Scientist: The target is bacterial large ribosomal subunit protein uL24: MKIKKDDNVLVIAGKDRGKTGKVRLVYTAKNRVLVDGVNMAKKHSKARGQVKQAGIIEREAPIEASNVMLLCSKCNKPSRLGDRRLADGKKVRVCKSCGEVID

The starting nanobody is: EVQLLESGGGEVQPGGSLRLSCAASGFTVSNSLMSWYRQAPGKQREWVSHIFSDDFILYAESVKGRFTISRDNAKNTLYLQMSSLRAEDTAVYYCARISYSKYGVTYVWGQGTLVTVKP

Predicted complex (target, then binder):
Amino acid sequence: MKIKKDDNVLVIAGKDRGKTGKVRLVYTAKNRVLVDGVNMAKKHSKARGQVKQAGIIEREAPIEASNVMLLCSKCNKPSRLGDRRLADGKKVRVCKSCGEVID
Amino acid sequence: EVQLLESGGGEVQPGGSLRLSCAASGFTVSNSLMSWYRQAPGKQREWVSHIFSDDFILYAESVKGRFTISRDNAKNTLYLQMSSLRAEDTAVYYCARISYSKYGVTYVWGQGTLVTVKP
Repeated sequence: MKIKKDDNVLVIAGKDRGKTGKVRLVYTAKNRVLVDGVNMAKKHSKARGQVKQAGIIEREAPIEASNVMLLCSKCNKPSRLGDRRLADGKKVRVCKSCGEVID
Repeated sequence: EVQLLESGGGEVQPGGSLRLSCAASGFTVSNSLMSWYRQAPGKQREWVSHIFSDDFILYAESVKGRFTISRDNAKNTLYLQMSSLRAEDTAVYYCARISYSKYGVTYVWGQGTLVTVKP
């Protein structure tokens, strides 16, 4: 998976199609990502100790990485990622649309 | 200074049509992610459509086939052609520029233009 934490992404499929947001977590083994404001789910939470009544909170739930595309800040469109090795051997991601290095 | 100014809202009967305009200044619409959003009374603002710099276009399912987003690069203006309007389309419509960087996603909003579809 080439999507990393802190990438800006567009959701291209599913119930959240059209939403944009920053990637907060990457679940590499499951090929899933957690994106700010995307796939909001209500979560029952319990207070520790004597409090019996739980609050309902909304939290992002992971989505399939195949449902998102990188929003490239250099060419301003959703793009696929490639890899390139620099002269010092360091591997970097590149935008396949414009060729620019993506940190 | 980046500014967005919507116009073209008004009252229309069900089944009618309206064309919304969004005049942009301080940036070039052809190089930007431009969007329309709407907010009905008492509801959260919802996404309507995106147009990207490469003319890739997405629509919300509720408007697909009825609304058309476009832009005129010479006039630096974004449009939303609305047809087959329904009562549920009544809302304030907002033009937006969406920017993204290492700091996240940032929105610049216009003031909105009211569309009322009379029952």

Colleague: All the structures and binding effects we discuss are computed, not measured.

Scientist: What do Y100->F and Y103->R do in the binder's CDR3?

Colleague: They are predicted to be beneficial, and this variant becomes the reference, the best design so far. Without the hydroxyl, F100 loses the hydrogen bonds to the backbone of target N76 and K77, but its ring still lies against N8, L71, C72, S73 and N76. Either residue at 103 only grazes target K22, while binder D54 gains a salt bridge to target K77. Neither mutation can be credited alone.

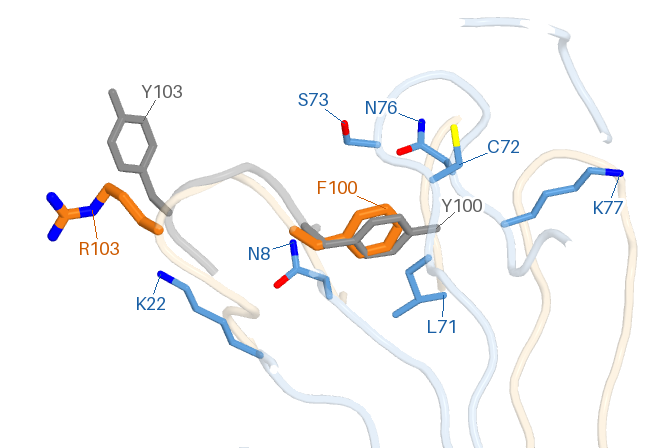
Y100->F and Y103->R near target K22, L71 and N76, with old side chains gray, new ones orange and target residues blue. In every panel, a dashed line is a polar contact in that particular model; the discussion ignores those that don't recur across predictions.

Scientist: Keeping those, what about F52->S and L58->E in CDR2?

Colleague: Predicted affinity is lower. F52 rests against target L10, K77 and P78, whereas serine hardly reaches the latter two. E58 forms a salt bridge with target R17, but that apparently does not offset the cost of the pair.

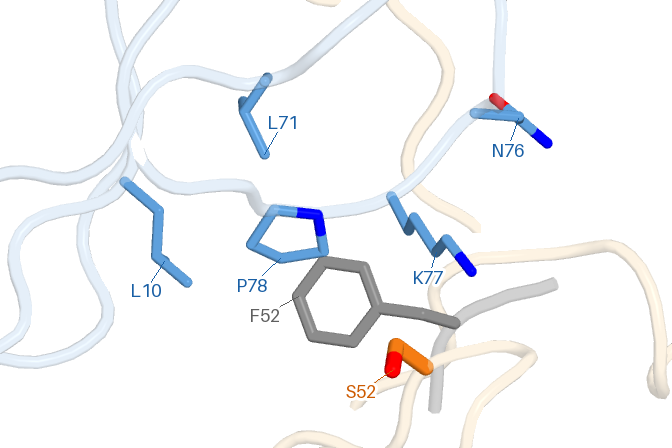
F52->S beside target L10, K77 and P78.

Scientist: And L58->N alone?

Colleague: The calculation strongly disfavors it and finds no reliable bound arrangement. Leucine only brushes target L10 and R17, so its contacts don't explain so large an effect. A nonpolar side chain may suit the area near L10 better than an amide.

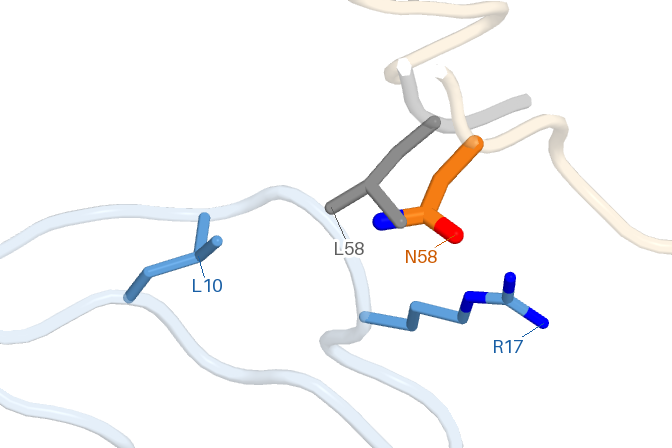
L58->N beside target L10 and R17.

Scientist: Suppose the step is F52->H with L58->Q?

Colleague: That is predicted to be highly deleterious, and the binder cannot be placed with confidence. Both mutations add polarity near target L10, which may suit that leucine poorly, but there are no dependable new contacts to inspect.

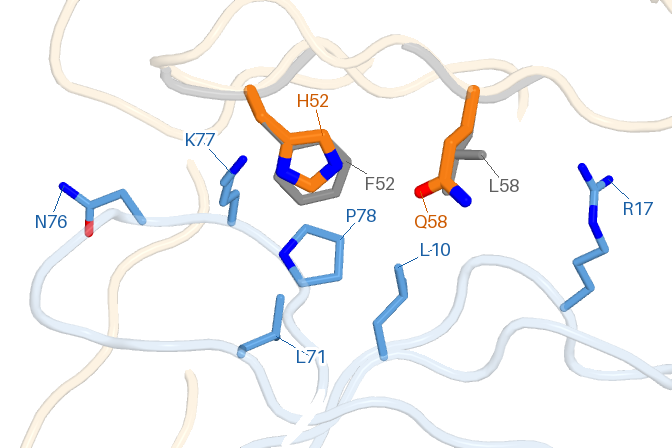
F52->H and L58->Q laid onto the reference's pose, near target L10, R17 and P78.

Scientist: Back in CDR3, how do K102->W and G104->Y fare?

Colleague: Predicted affinity is much lower. The backbone hydrogen bond from K102 to target K22 disappears, and both new rings merely skim the target. Binder F100 also loses target N8, and binder V105 loses target T20 and G21. Added bulk, or the loss of glycine's flexibility, may distort the loop.

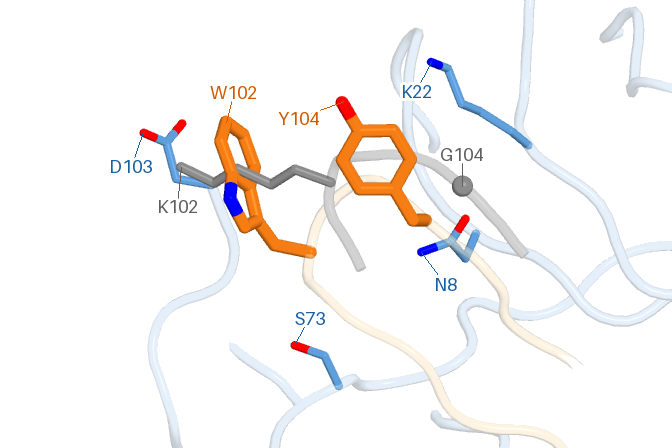
K102->W and G104->Y near target N8, K22 and S73.

Scientist: What about F100->Y with V105->N in the same loop?

Colleague: The pair is disfavored by the calculation. Y100 keeps target N8 and L71 but loses C72, S73 and N76. N105 trades valine's packing against target N8, T20 and G21 for a hydrogen bond to T20, while binder Y107 loses its own bond to T20. The new polar contact thus seems to add little.

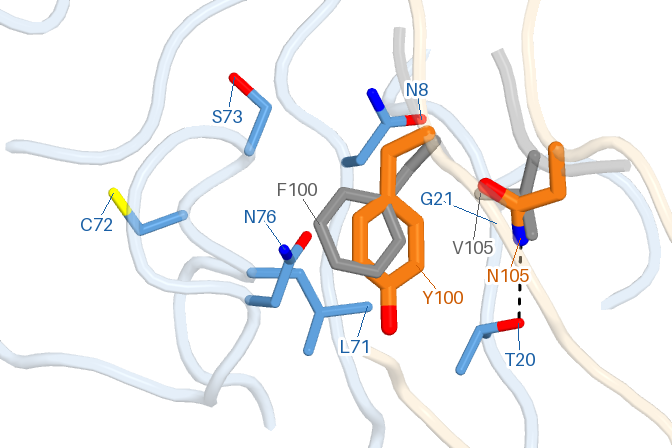
F100->Y and V105->N near target N8, T20, G21 and L71.

Scientist: And H50->S in CDR2 together with G104->Y in CDR3?

Colleague: Predicted affinity falls sharply, with no trustworthy model of the complex. In the reference, H50 lies against target G18 and hydrogen-bonds to its backbone, which serine may be too short to do. G104 only lightly touches target N8 and K22, but its replacement could also be responsible.

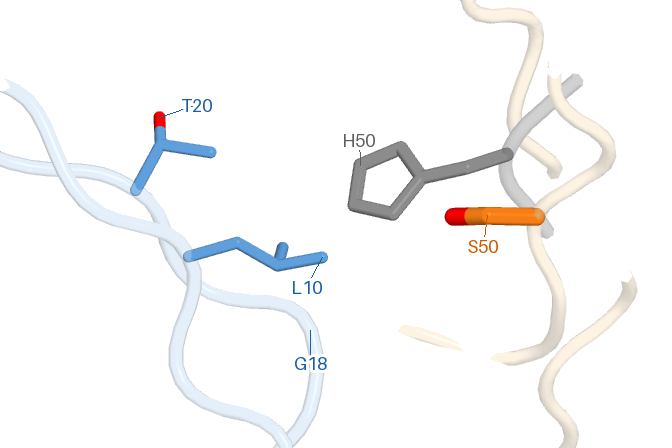
H50->S near target L10, G18 and T20.

Scientist: What happens with F52->Y and, in CDR3, Y107->R?

Colleague: They are predicted to be very deleterious, leaving the binding geometry uncertain. One adds a hydroxyl to the ring beside target L10 and P78. The other replaces the tyrosine bonded to target T20 with a flexible, positively charged side chain. Either could upset the fit.

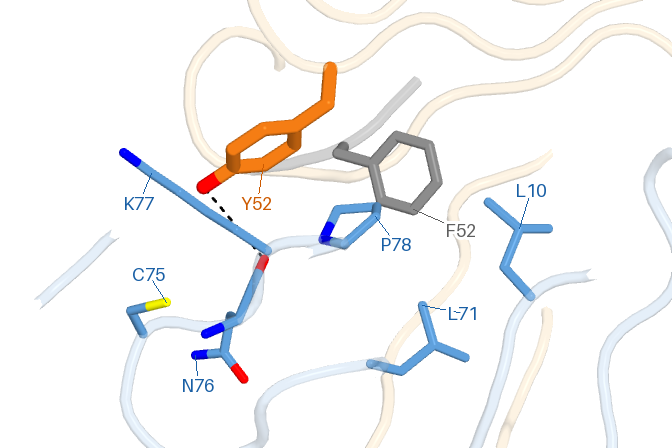
F52->Y beside target L10, K77 and P78.

Scientist: How about S53->Y and Y59->E in CDR2?

Colleague: The calculation disfavors them. Their own contacts hardly change: residue 53 still grazes target C75 and N76, and residue 59 still bonds to target R17 through its backbone. Binder F100 loses target C72 and S73, so the cost may be indirect.

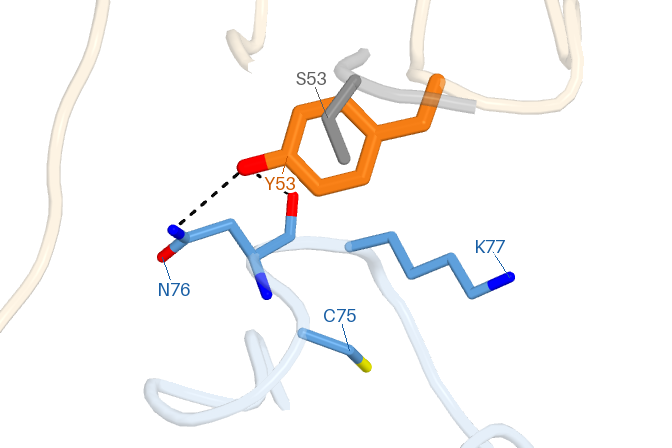
S53->Y beside target C75, N76 and K77.

Scientist: What if N31->G in CDR1 accompanies F100->Y?

Colleague: Predicted affinity is far lower, and no convincing placement emerges. N31 has only a glancing contact with target N76, so lost packing there is an unlikely explanation. Glycine might loosen CDR1, but its effect cannot be separated from that of the hydroxyl restored at 100.

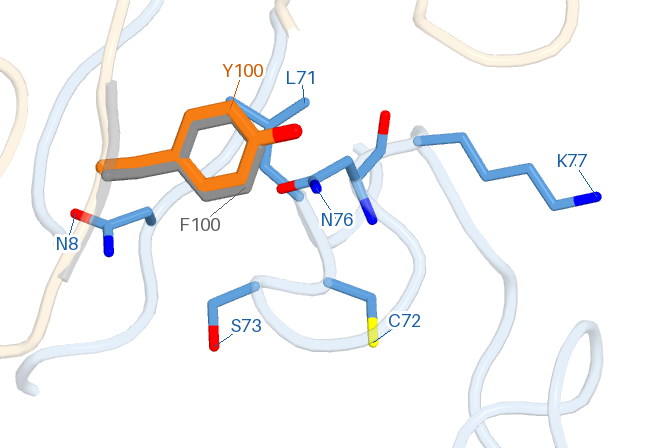
F100->Y near target N8, L71 and N76.

Scientist: And F52->V with S101->L in CDR3?

Colleague: That step is predicted to be neutral, so the reference stays. Valine retains only target P78, and L101 loses serine's backbone hydrogen bond to target N8. The binder shifts, giving up the D54 salt bridge while its F56 meets target M69 and its L58 meets target I12 and R17. The new packing may balance the losses.

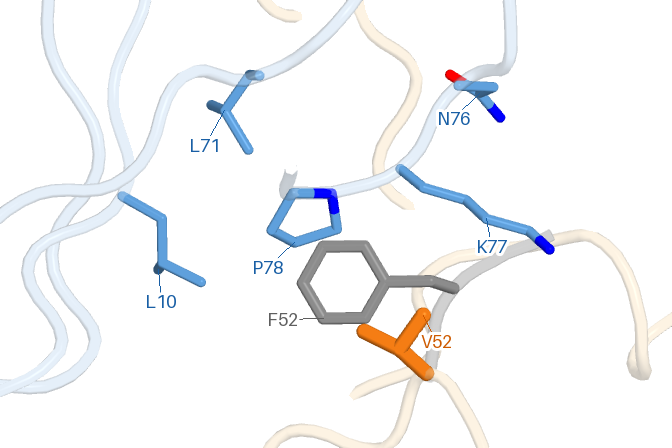
F52->V beside target L10, K77 and P78.

Scientist: What does V105->I do by itself in CDR3?

Colleague: Predicted affinity is higher, and this becomes the reference. Isoleucine touches the same target residues as valine: N8, T20 and G21. Both side chains are branched and nonpolar, so the extra carbon probably fills the same space more snugly.

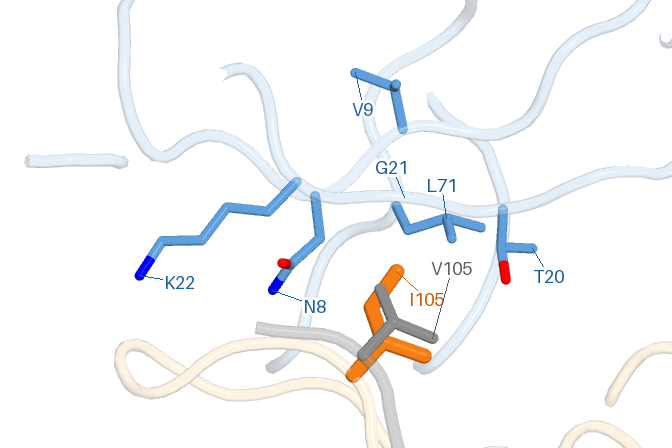
V105->I near target N8, T20 and G21.

Scientist: From there, what about K102->E with I105->V?

Colleague: The combination is predicted to be deleterious. E102 makes a backbone hydrogen bond to target K22, which lysine only brushes in this reference, and valine keeps isoleucine's partners. Undoing the previous gain could account for the decline, so the effect of reversing the charge is unclear.

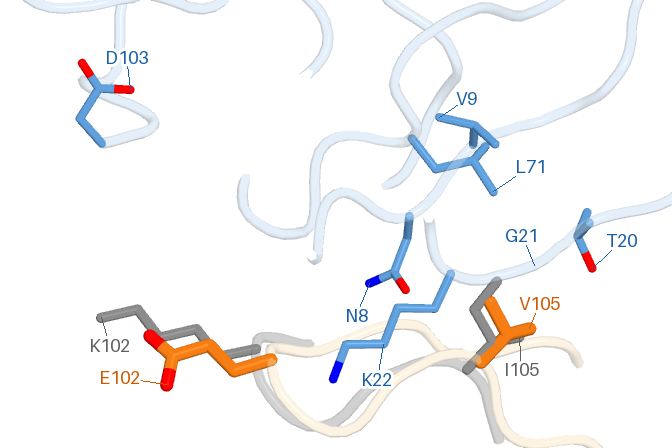
K102->E and I105->V near target N8, T20, G21 and K22.

Scientist: How do S53->D and F100->Y fare together?

Colleague: They are heavily disfavored by the calculation, which cannot settle on a bound structure. In the reference, S53 hydrogen-bonds to the backbone of target C75. A carboxylate might sit poorly against that backbone, though tyrosine at 100 may contribute too.

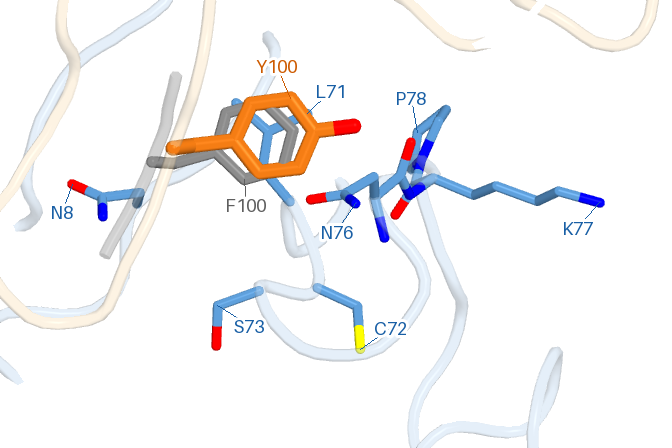
F100->Y near target L71, C72, S73 and N76.

Scientist: And S53->V alone?

Colleague: Predicted affinity is about the same, and serine stays. Valine gives up the hydrogen bond to target C75 and leans against target N76 instead. That bond therefore appears replaceable by a little packing.

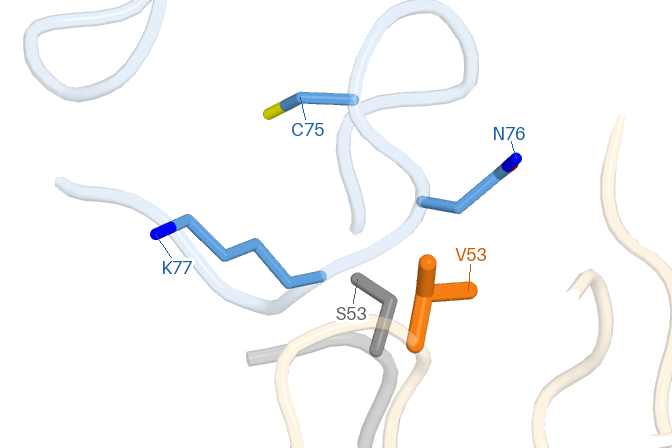
S53->V beside target C75, N76 and K77.

Scientist: What about F100->Y with S101->V?

Colleague: Predicted affinity is lower. Y100 keeps the ring's contacts and adds hydrogen bonds to the backbone of target N76 and K77, while V101 preserves the backbone bond to target N8. These contacts don't explain the decline. Stripping water from the hydroxyl may cost more than its bonds repay, or valine may strain the loop.

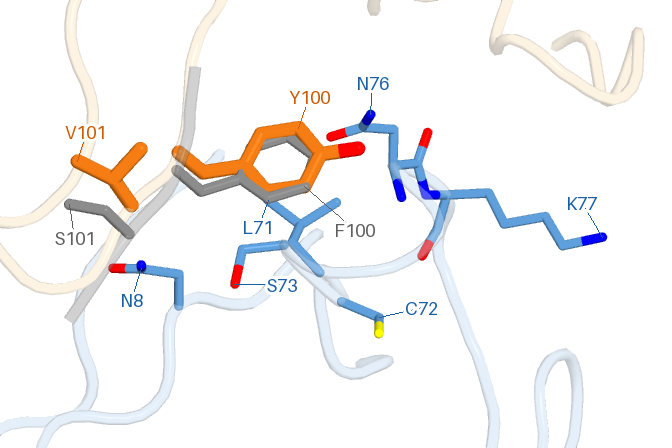
F100->Y and S101->V near target N8, N76 and K77.

Scientist: What comes of T28->S in CDR1 with F52->S in CDR2?

Colleague: They are predicted to be strongly beneficial and enter the reference. Residue 28 has no lasting target contact before or after. S52 gives up the ring's packing and only skims target K77 and P78, but binder H50 now reaches target L10, and binder F56 meets target I12 and M69. A small residue may let its neighbors settle closer, although neither mutation is isolated. The earlier decline with F52->S may reflect its partner L58->E or the different background.

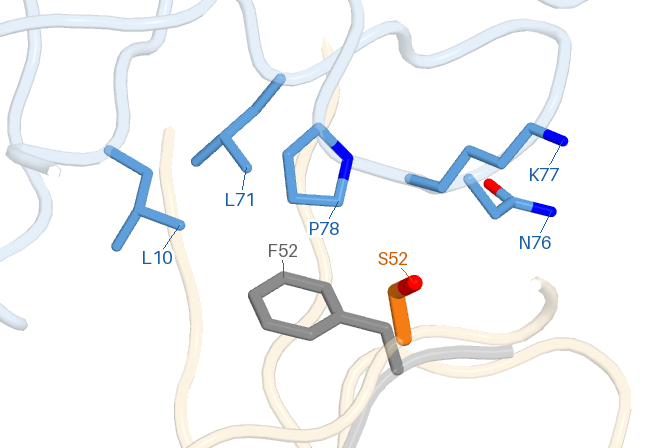
F52->S beside target L10, K77 and P78.

Scientist: And N31->F with S53->K on that reference?

Colleague: The pair is predicted to be neutral and is not kept. F31, like asparagine, only grazes target N76. K53 turns serine's faint contacts into packing against target C75 and K77, with a hydrogen bond to the C75 backbone. However, binder F56 trades target I12 for L10, and binder L58 loses L10, perhaps cancelling any gain.

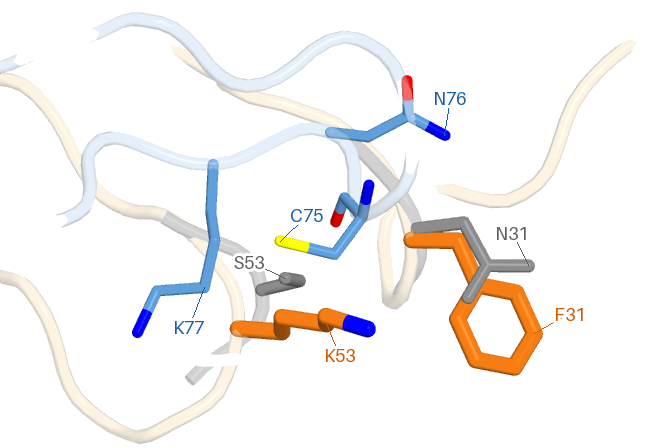
N31->F and S53->K near target C75, N76 and K77.

Scientist: Which design ranks highest overall?

Colleague: The one carrying T28->S, F52->S, Y100->F, Y103->R and V105->I. Its predicted affinity is far higher than the starting design's, and its interface is modelled with confidence.

Its sequence is: EVQLLESGGGEVQPGGSLRLSCAASGFSVSNSLMSWYRQAPGKQREWVSHISSDDFILYAESVKGRFTISRDNAKNTLYLQMSSLRAEDTAVYYCARISFSKRGITYVWGQGTLVTVKP

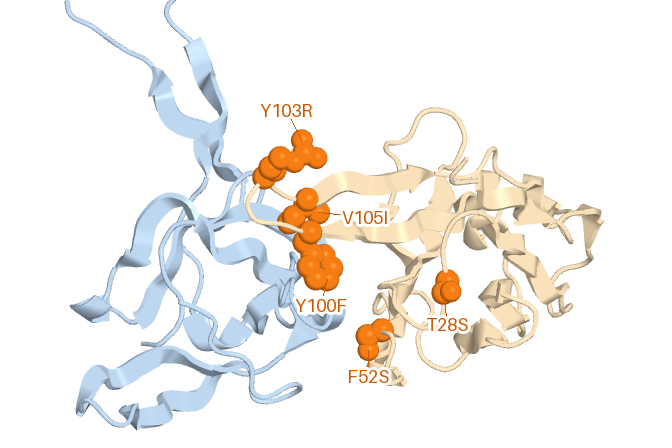
The final complex, with the target pale blue, the binder pale orange and side chains that differ from the start as orange spheres.

Scientist: So what does this target want from a binder?

Colleague: The predictions favor well-fitted nonpolar packing. In CDR3, that means phenylalanine at 100 against target N8, L71 and their neighbors, and isoleucine at 105 against target N8, T20 and G21. In CDR2, the favored design has a small serine at 52, with hydrophobic F56 and L58 covering target L10, I12, M69 and P78. Around these, binder H50 and Y107 hydrogen-bond to target G18 and T20, and the binder's acidic D54 and E61 pair with target K77 and R17. Binder positions 59, 101 and 102 bond through their backbones, and 53 tolerates some variety.

The predictions argue against polar replacements at binder 58. On the weaker evidence of paired mutations, they also discourage tyrosine at 100 or 104, asparagine at 105, polar rings at 52, and replacing H50 or Y107. An added hydrogen bond or salt bridge is no assurance of higher predicted affinity, especially when packing is lost with it.